How can an antibody cover a surface where greasy side chains lie among charges and exposed backbone groups? Burying a nonpolar group is usually favorable, but a polar group stripped of water needs a new partner. This is the problem posed by the helices, strand and loops of a site on the archaeal large ribosomal subunit protein uL23.

Target sequence: MNSNDIIYYPLMTESASLMVEMDNKLIFIVNLKAHKNDIKRAVEELYDVKVQKVTLLITPQGEKKAFVKLQPDFKASDVAIKLGLL

Starting antibody Fv: VH: QVQLVQSGAEVKKPGSSVKVSCKASGYTDDTYLISWVRQAPGQGLEYLGIIVFDDGMANYNEKFKGRVTITADKSTSTAYMELSSLRSEDTAVYYCARNSAMDKDEGYRRQVWGQGTMVTVSS VL: DVVMTQSPLSLPVTLGQPASISCRSSQSLLLSSGDNVLYWFQQRPGQSPRRLIYEASNRVSGVPDRFSGSGSGTDFTLKISRVEAEDVGVYYCMQNRKAPRTFGQGTKLEIK

In silico complex, binder last:
């Protein structure tokens, strides 16, 4: 499963934006079959960053959300700007 | 290959609204962003706003907030830009442009542009 | 808004000669990563714009290597090492460091 099959899209919600600024986290909707290590590898490859931690949940709508905290040397806000989210 | 095909030219009166469509054709399975930019005759480029196609979340240039609405219809692979309360200075070519929301072989670095839609606002 | 100022606004160039276009921003475009959120676009007569350079210095795939971008912070340059007839058009810089994205006023490149 390559990086394009793992990460579907970033969230642009107000709460996602707060996590970018307050907690150095990006939120993605990801493939249901993807595990934490798959998501870590995909984000590091796609955005040239280092990931500290990945947390997952399944929404009531059946989507998998990934909360991706970057290592302190990497800013989630910089990634969001490069993606054109902001 | 992805192409963006926009709706045809429109002539509008001041105070009315226009809705321009932007249909992605060819290749449709990517997660992507659609941005909208306009160009008045003989002038430069001006950004209007952007939408994440799959979740429908949009951001707008504050200059146009309240007058511009950007939406997406996933079933038809079509994005829309509606500009209300038209003025003569809104006369421009309106472009849509597509980026990947993910880095797929330079996806967010590379863009595909629609052909442009001329909107003329005259009384 | 971040103001993007281009010079010159009109640039007549002899075929085969170099061309240089300056872009200055009213605020730094530098991220903590070291990247500059500065882009160059080309618009040929009667066509839609296309992106040439992303993040100040990186060519988009398919852009000829005679195009190069340089600069950091507030001062940026697009260079064409040897101008060809197909390079006629208007060139724009754009910043995305701070919302809203803003463009320079454009530089019209013509063959004299």
């Amino acid at each position: 499963m390559n990086s394009n099959d793992i990460i579907y899209y970033p969230l642009m919600t107000e709460s996602a934006s707060l996590m970018v600024e307050m907690d150095n986290k990006l939120i993605f909707i990801v493939n249901l079959k993807a595990h934490k290590n798959d998501i870590k590898r995909a984000v590091e490859e796609l955005y040239d960053v280092k990931v500290q931690k990945v947390t997952l949940l399944i929404t009531p709508q059946g989507e998998k959300k990934a909360f991706v905290k970057l290592q302190p040397d990497f800013k989630a806000s910089d990634v969001a700007i490069k993606l054109g989210l902001l | 290959q992805v192409q963006l095909v926009q709706s045809g030219a429109e002539v509008k009166k001041p105070g009315s609204s226009v809705k321009v469509s932007c249909k992605a054709s060819g290749y449709t399975d990517d997660t992507y962003l659609i941005s909208w930019v306009r160009q008045a005759p003989g002038q430069g480029l001006e950004y209007l706003g952007i939408i994440v196609f799959d979740d429908g979340m949009a951001n707008y240039n504050e200059k146009f907030k309240g007058r511009v609405t950007i939406t997406a219809d996933k079933s038809t692979s079509t994005a829309y830009m509606e500009l209300s309360s038209l003025r003569s200075e809104d006369t421009a070519v309106y472009y849509c442009a597509r980026n990947s929301a993910m880095d797929k072989d330079e996806g967010y670095r590379r863009q595909v542009w629609g052909q442009g839609t001329m909107v003329t606002v005259s009384s | 808004d971040v103001v993007m100022t281009q010079s010159p606004l009109s640039l007549p160039v002899t075929l085969g000669q170099p061309a240089s276009i300056s872009c200055r921003s009213s605020q730094s475009l530098l991220l903590s990563s070291g990247d500059n959120v500065l882009y160059w676009f080309q618009q040929r007569p009667g066509q839609s714009p296309r992106r040439l350079i992303y993040e100040a210095s990186n060519r988009v795939s398919g852009v000829p290597d005679r195009f190069s971008g340089s600069g950091s912070g507030t001062d940026f340059t697009l260079k064409i090492s040897r101008v060809e007839a197909e390079d006629v058009g208007v060139y724009y810089c754009m910043q995305n460091r701070k919302a809203p994205r803003t463009f320079g006023q454009g530089t019209k490149l013509e063959i004299k």

All structures and binding effects here come from computation rather than measurement. HC and LC mark the antibody's heavy and light chains, and residues without either label belong to the target. Numbering is sequential along each chain. Each step mutates the reference, the best design so far, and is compared with it.

## Step 1

Q: What does LC S33D do in CDR-L1?

A: Predicted binding is about the same, and the start remains the reference. The serine only grazes D78 and K82, whereas aspartate forms a salt bridge with K82. The cost of taking charges out of water may cancel that gain.

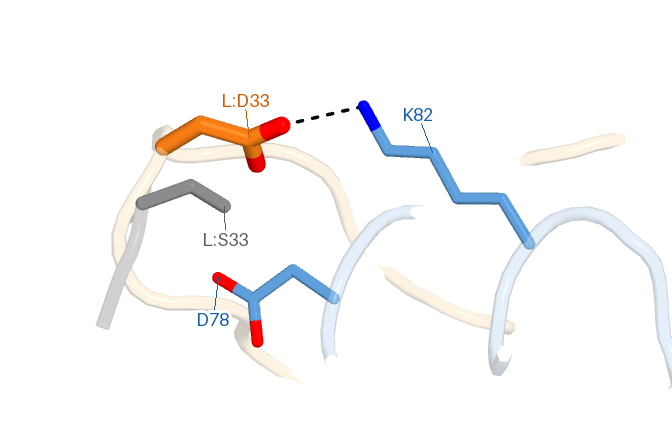
LC S33D beside D78 and K82, with the old side chain gray, the new one orange and target residues blue. The close-ups each come from a single predicted structure, whose polar contacts are dashed; the text counts only contacts that most of the models share.

## Step 2

Q: How does HC N59P fare together with LC Y39F?

A: The variant is predicted to bind more weakly and is dropped. HC N59 in CDR-H2 hydrogen-bonds to the L85 backbone, while LC Y39 hardly reaches K82. Proline cannot donate that bond, but the variant has no reliable modelled pose, so the cause is uncertain.

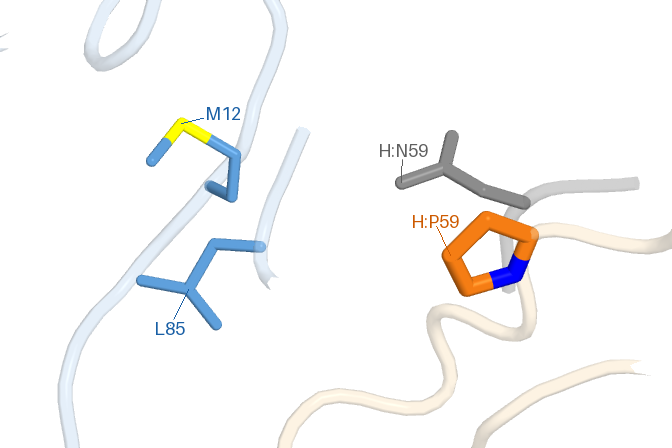
HC N59P with target M12 and L85.

## Step 3

Q: What follows from HC M102I with LC D35E?

A: This is a far poorer predicted binder, so the reference stands. HC M102 in CDR-H3 lies against I7, Y8, Y9, P10 and F28, and LC D35 forms a salt bridge with K82. A branched side chain or a longer acid might fit badly, but the complex cannot be modelled well enough to tell.

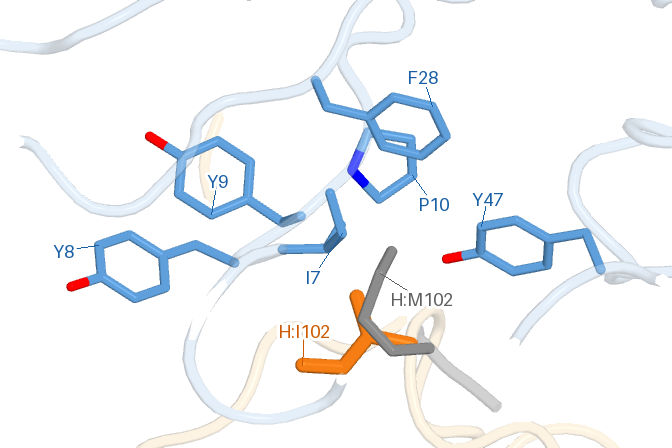
HC M102I with target I7, Y8, Y9, P10, F28 and Y47.

## Step 4

Q: What happens with HC D54R and LC N96H?

A: The pair is expected to enhance affinity and enters the reference. HC R54 keeps the aspartate's contact with Y9 and adds a salt bridge to E63. In CDR-L3, LC H96 preserves the hydrogen bond to the I81 backbone while its ring meets I81, G84 and L86. Either mutation could be responsible.

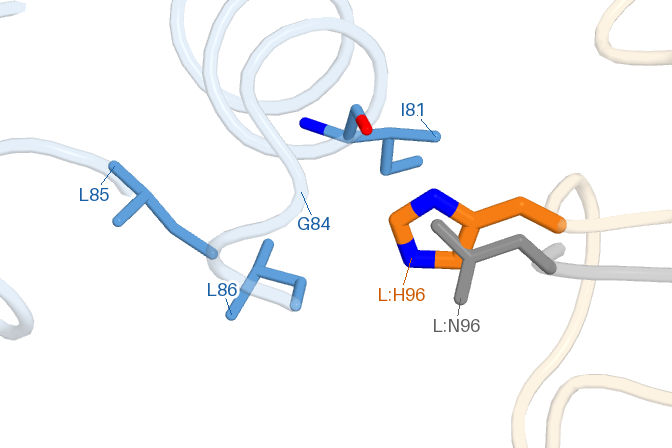
LC N96H with target I81, G84, L85 and L86.

## Step 5

Q: How does HC R54V/D55A in CDR-H2 compare?

A: It is predicted to bind more weakly and is set aside. Valine still touches Y9 but cannot pair with E63, and alanine gives up the aspartate's hydrogen bonds to the M12 and T13 backbone. Losing these polar links probably explains the decline.

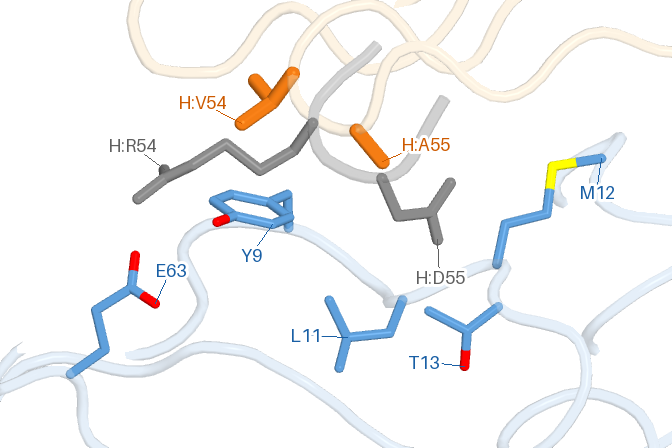
HC R54V/D55A with target Y9, M12, T13 and E63.

## Step 6

Q: What is the effect of LC H96L alone?

A: It gives a better predicted binder, which becomes the reference. Leucine loses histidine's hydrogen bond to I81 and its contact with L86, and rests against I81, K82 and G84. This single mutation suggests that nonpolar fit at the end of this helix matters more than the hydrogen bond.

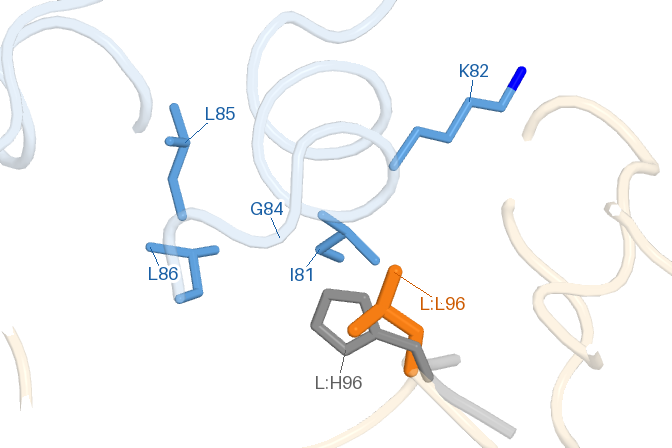
LC H96L with target I81, K82, G84 and L86.

## Step 7

Q: What comes of pairing HC M102I with LC L96T?

A: The pair is expected to reduce affinity, and neither mutation is kept. Methionine touches I7 and Y8 in the reference, but isoleucine reaches only I7. Threonine exchanges leucine's packing for a glancing contact with I81. Both branch close to the backbone and may lack the necessary reach.

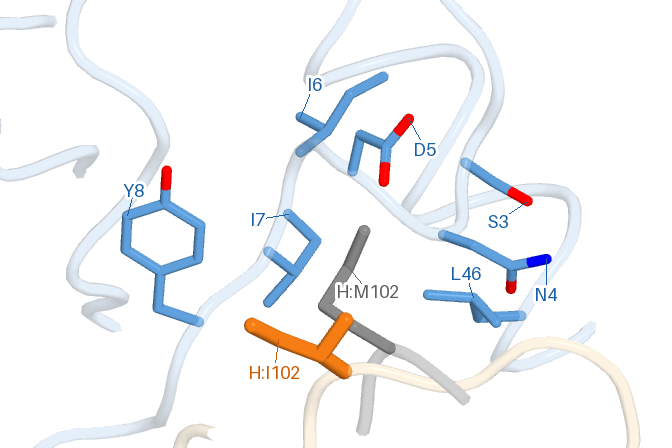
HC M102I with target N4, I7, Y8 and L46.

## Step 8

Q: How do HC D103L and LC A99L affect the design?

A: It is predicted to bind more tightly, and both carry forward. HC D103 scarcely meets N4, whereas HC L103 settles among Y47, V79, K82 and L83 and makes a backbone-to-backbone hydrogen bond with L46. LC L99 turns a faint contact with L86 into packing.

Burying these largely hydrophobic patches plausibly outweighs losses elsewhere, which include the salt bridge from HC R54 to E63.

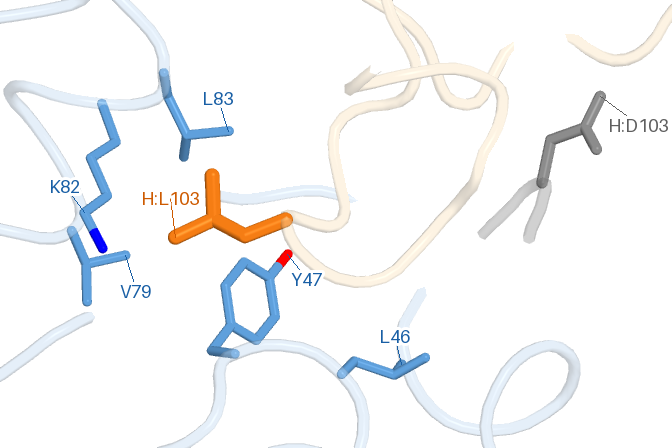
HC D103L with target L46, Y47, V79, K82 and L83, the old binder laid onto the new pose.

## Step 9

Q: What about HC M102W with LC L31R?

A: This variant is predicted to bind far more weakly and is discarded. Tryptophan keeps L46, touches N4 and hydrogen-bonds to the I7 backbone, but loses methionine's packing against I7 and Y47. Arginine loses leucine's contact with I81 and brings a positive charge close to K82. Repulsion and an awkward ring fit may both contribute.

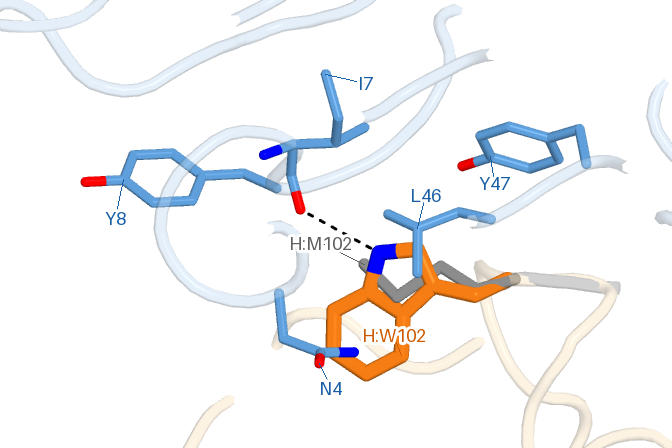
HC M102W with target N4, I7, L46 and Y47.

## Step 10

Q: What does HC A101I/M102Y do in CDR-H3?

A: It is expected to enhance affinity and becomes the reference. Isoleucine retains alanine's backbone hydrogen bond to Y47 and adds contact with Y9. Tyrosine keeps methionine's contacts with I7, L46 and Y47, reaches N4, and hydrogen-bonds to the backbone of N4 and I7. A ring with a polar tip seems suited to this mixed patch, though isoleucine may share the credit.

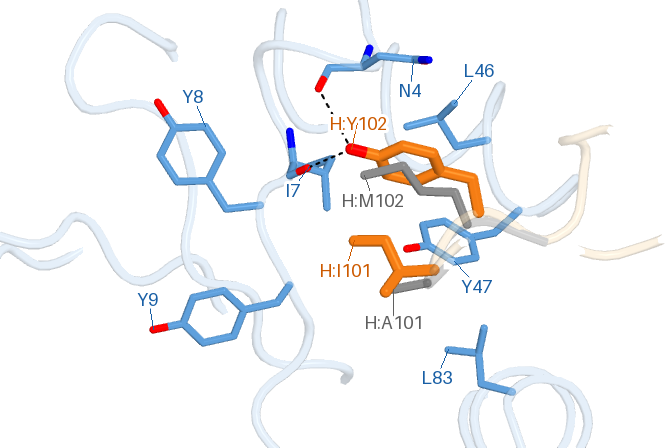
HC A101I/M102Y with target N4, I7, Y9, L46 and Y47.

## Step 11

Q: Where does HC Y102T with LC L96N lead?

A: To a poorer predicted binder, leaving the reference unchanged. Of tyrosine's partners, threonine retains only L46. Asparagine replaces leucine's packing against K82 and G84 with hydrogen bonds to the I81 and K82 backbone, which apparently do not repay the combined losses.

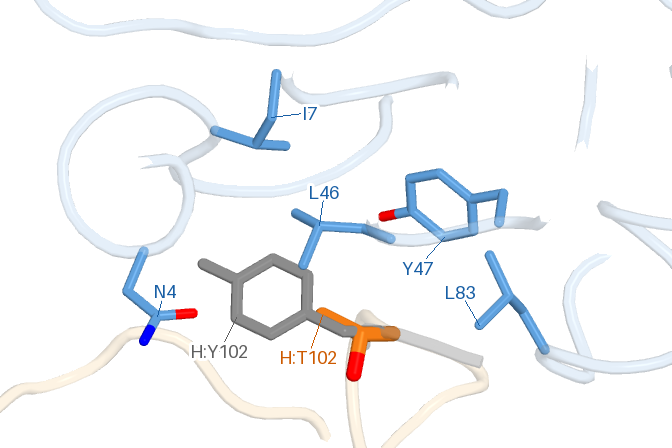
HC Y102T with target N4, I7, L46 and Y47.

## Step 12

Q: How does the design respond to HC T31K/K104V?

A: It is predicted to bind more tightly, and both mutations join the reference. In CDR-H1, lysine keeps threonine's contact with Y8 and extends to N4, hydrogen-bonding to its backbone. In CDR-H3, valine preserves the backbone bond with L46 and the packing against L46 and Y47, while trading D48 for E45. Valine's preference for an extended backbone may steady that pairing, but the two effects cannot be separated.

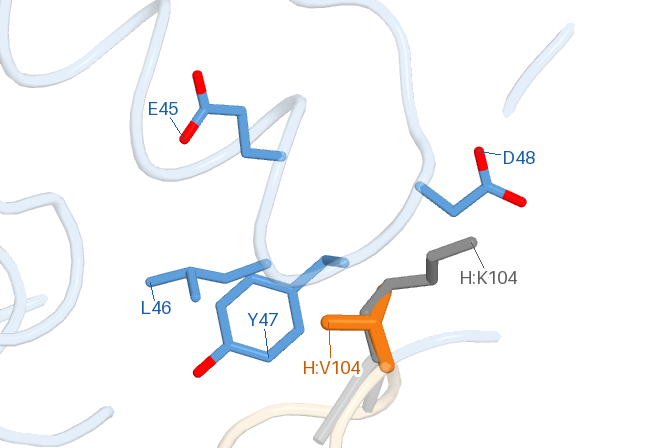
HC K104V with target E45, L46, Y47 and D48.

## Step 13

Q: What is the effect of LC R97Y in CDR-L3?

A: Expected affinity is essentially unchanged, so arginine stays. It only skims I81, and tyrosine does little more with I81 and L86. The position seems too peripheral for this exchange to matter.

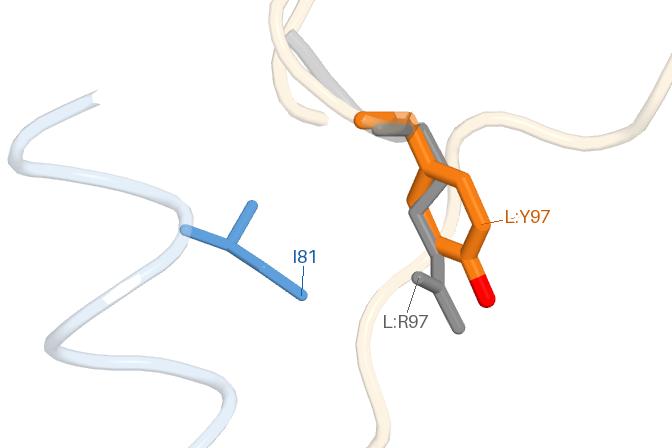
LC R97Y with target I81.

## Step 14

Q: How does LC V37E in CDR-L1 fare?

A: It is predicted to bind about as tightly and is not adopted. Valine sits against I81, whereas glutamate just brushes I81 and K82, and LC E55 loses its packing against K82. The contacts do not explain why these losses cost so little.

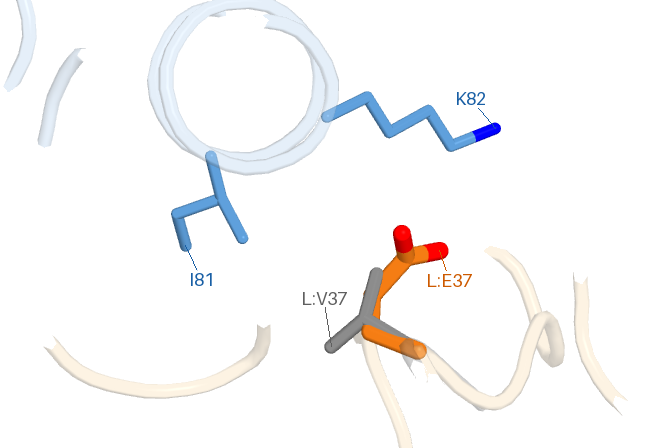
LC V37E with target I81 and K82.

## Step 15

Q: What happens when HC Y102F accompanies LC S32T?

A: The result is a comparable predicted binder, and the reference stands. Phenylalanine loses tyrosine's hydrogen bonds but still lies against N4, I7, L46 and Y47. Threonine swaps serine's hydrogen bond to D78 for contact with K75. Unless the mutations offset each other, the ring appears more important than its hydroxyl.

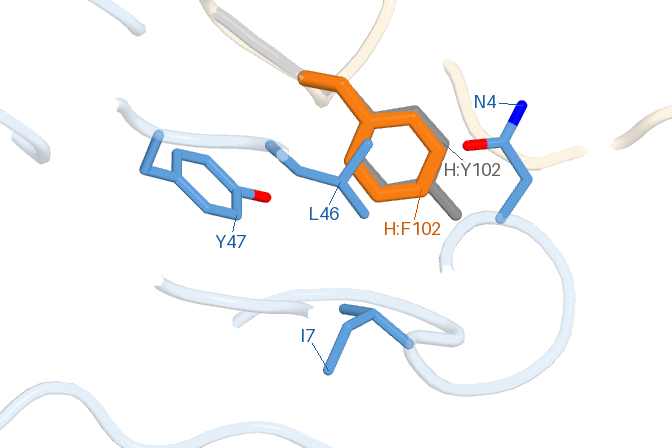
HC Y102F with target N4, I7, L46 and Y47.

## Step 16

Q: What results from HC Y102T with LC S33D?

A: The pair is expected to reduce affinity and is dropped. Threonine again keeps only L46 of tyrosine's partners. Aspartate retains serine's backbone hydrogen bond to D78 and gains a salt bridge with K82, but sits near the negative charge of D78. Since LC S33D is neutral in an earlier background, the missing ring is the likelier cause, although repulsion may add to it.

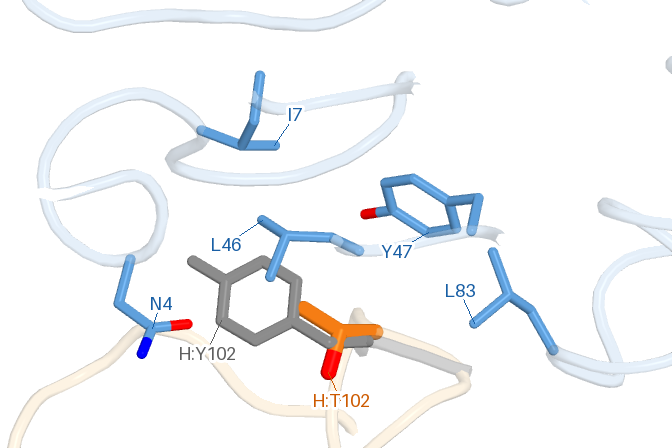
HC Y102T with target N4, I7, L46, Y47 and L83.

## What the predictions favor

The best design overall is the reference from step 12, a far better predicted binder than the start, with a confidently modelled interface. It carries HC T31K/D54R/A101I/M102Y/D103L/K104V and LC N96L/A99L.

Final sequence: VH: QVQLVQSGAEVKKPGSSVKVSCKASGYTDDKYLISWVRQAPGQGLEYLGIIVFRDGMANYNEKFKGRVTITADKSTSTAYMELSSLRSEDTAVYYCARNSIYLVDEGYRRQVWGQGTMVTVSS VL: DVVMTQSPLSLPVTLGQPASISCRSSQSLLLSSGDNVLYWFQQRPGQSPRRLIYEASNRVSGVPDRFSGSGSGTDFTLKISRVEAEDVGVYYCMQLRKLPRTFGQGTKLEIK

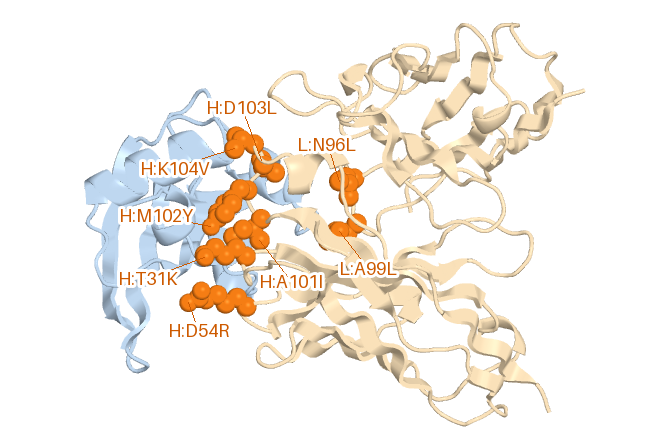
The whole final complex, with the target pale blue, the binder pale orange and side chains that differ from the start as orange spheres.

The predictions favor a largely hydrophobic CDR-H3 whose backbone hydrogen-bonds to L46 and Y47. HC L103 covers Y47, V79, K82 and L83, with branched nonpolar residues at HC 101 and 104. HC 102 appears to want a tyrosine or phenylalanine ring spanning N4, I7, L46 and Y47. Because most of these mutations come in pairs, their individual shares are inferred.

On the light chain, they favor leucine at LC 96 near G84, the one gain isolated by a single mutation, along with LC L99 against L86 and LC L31 against I81. Polar residues complete the modelled interface: LC D35 and LC E55 pair with K82, LC S32 and LC S33 hydrogen-bond to D78, and the long side chains of HC K31 and HC R54 lie along N4, Y8 and Y9.

The combinations predicted to bind more weakly suggest avoiding isoleucine, threonine or tryptophan at HC 102, small polar residues at LC 96, a positive charge beside K82, proline at HC 59, and stripping the polar groups from HC 54 and 55 together. An extra salt bridge or hydrogen bond does not by itself promise higher predicted affinity, especially when it comes at the expense of nonpolar packing.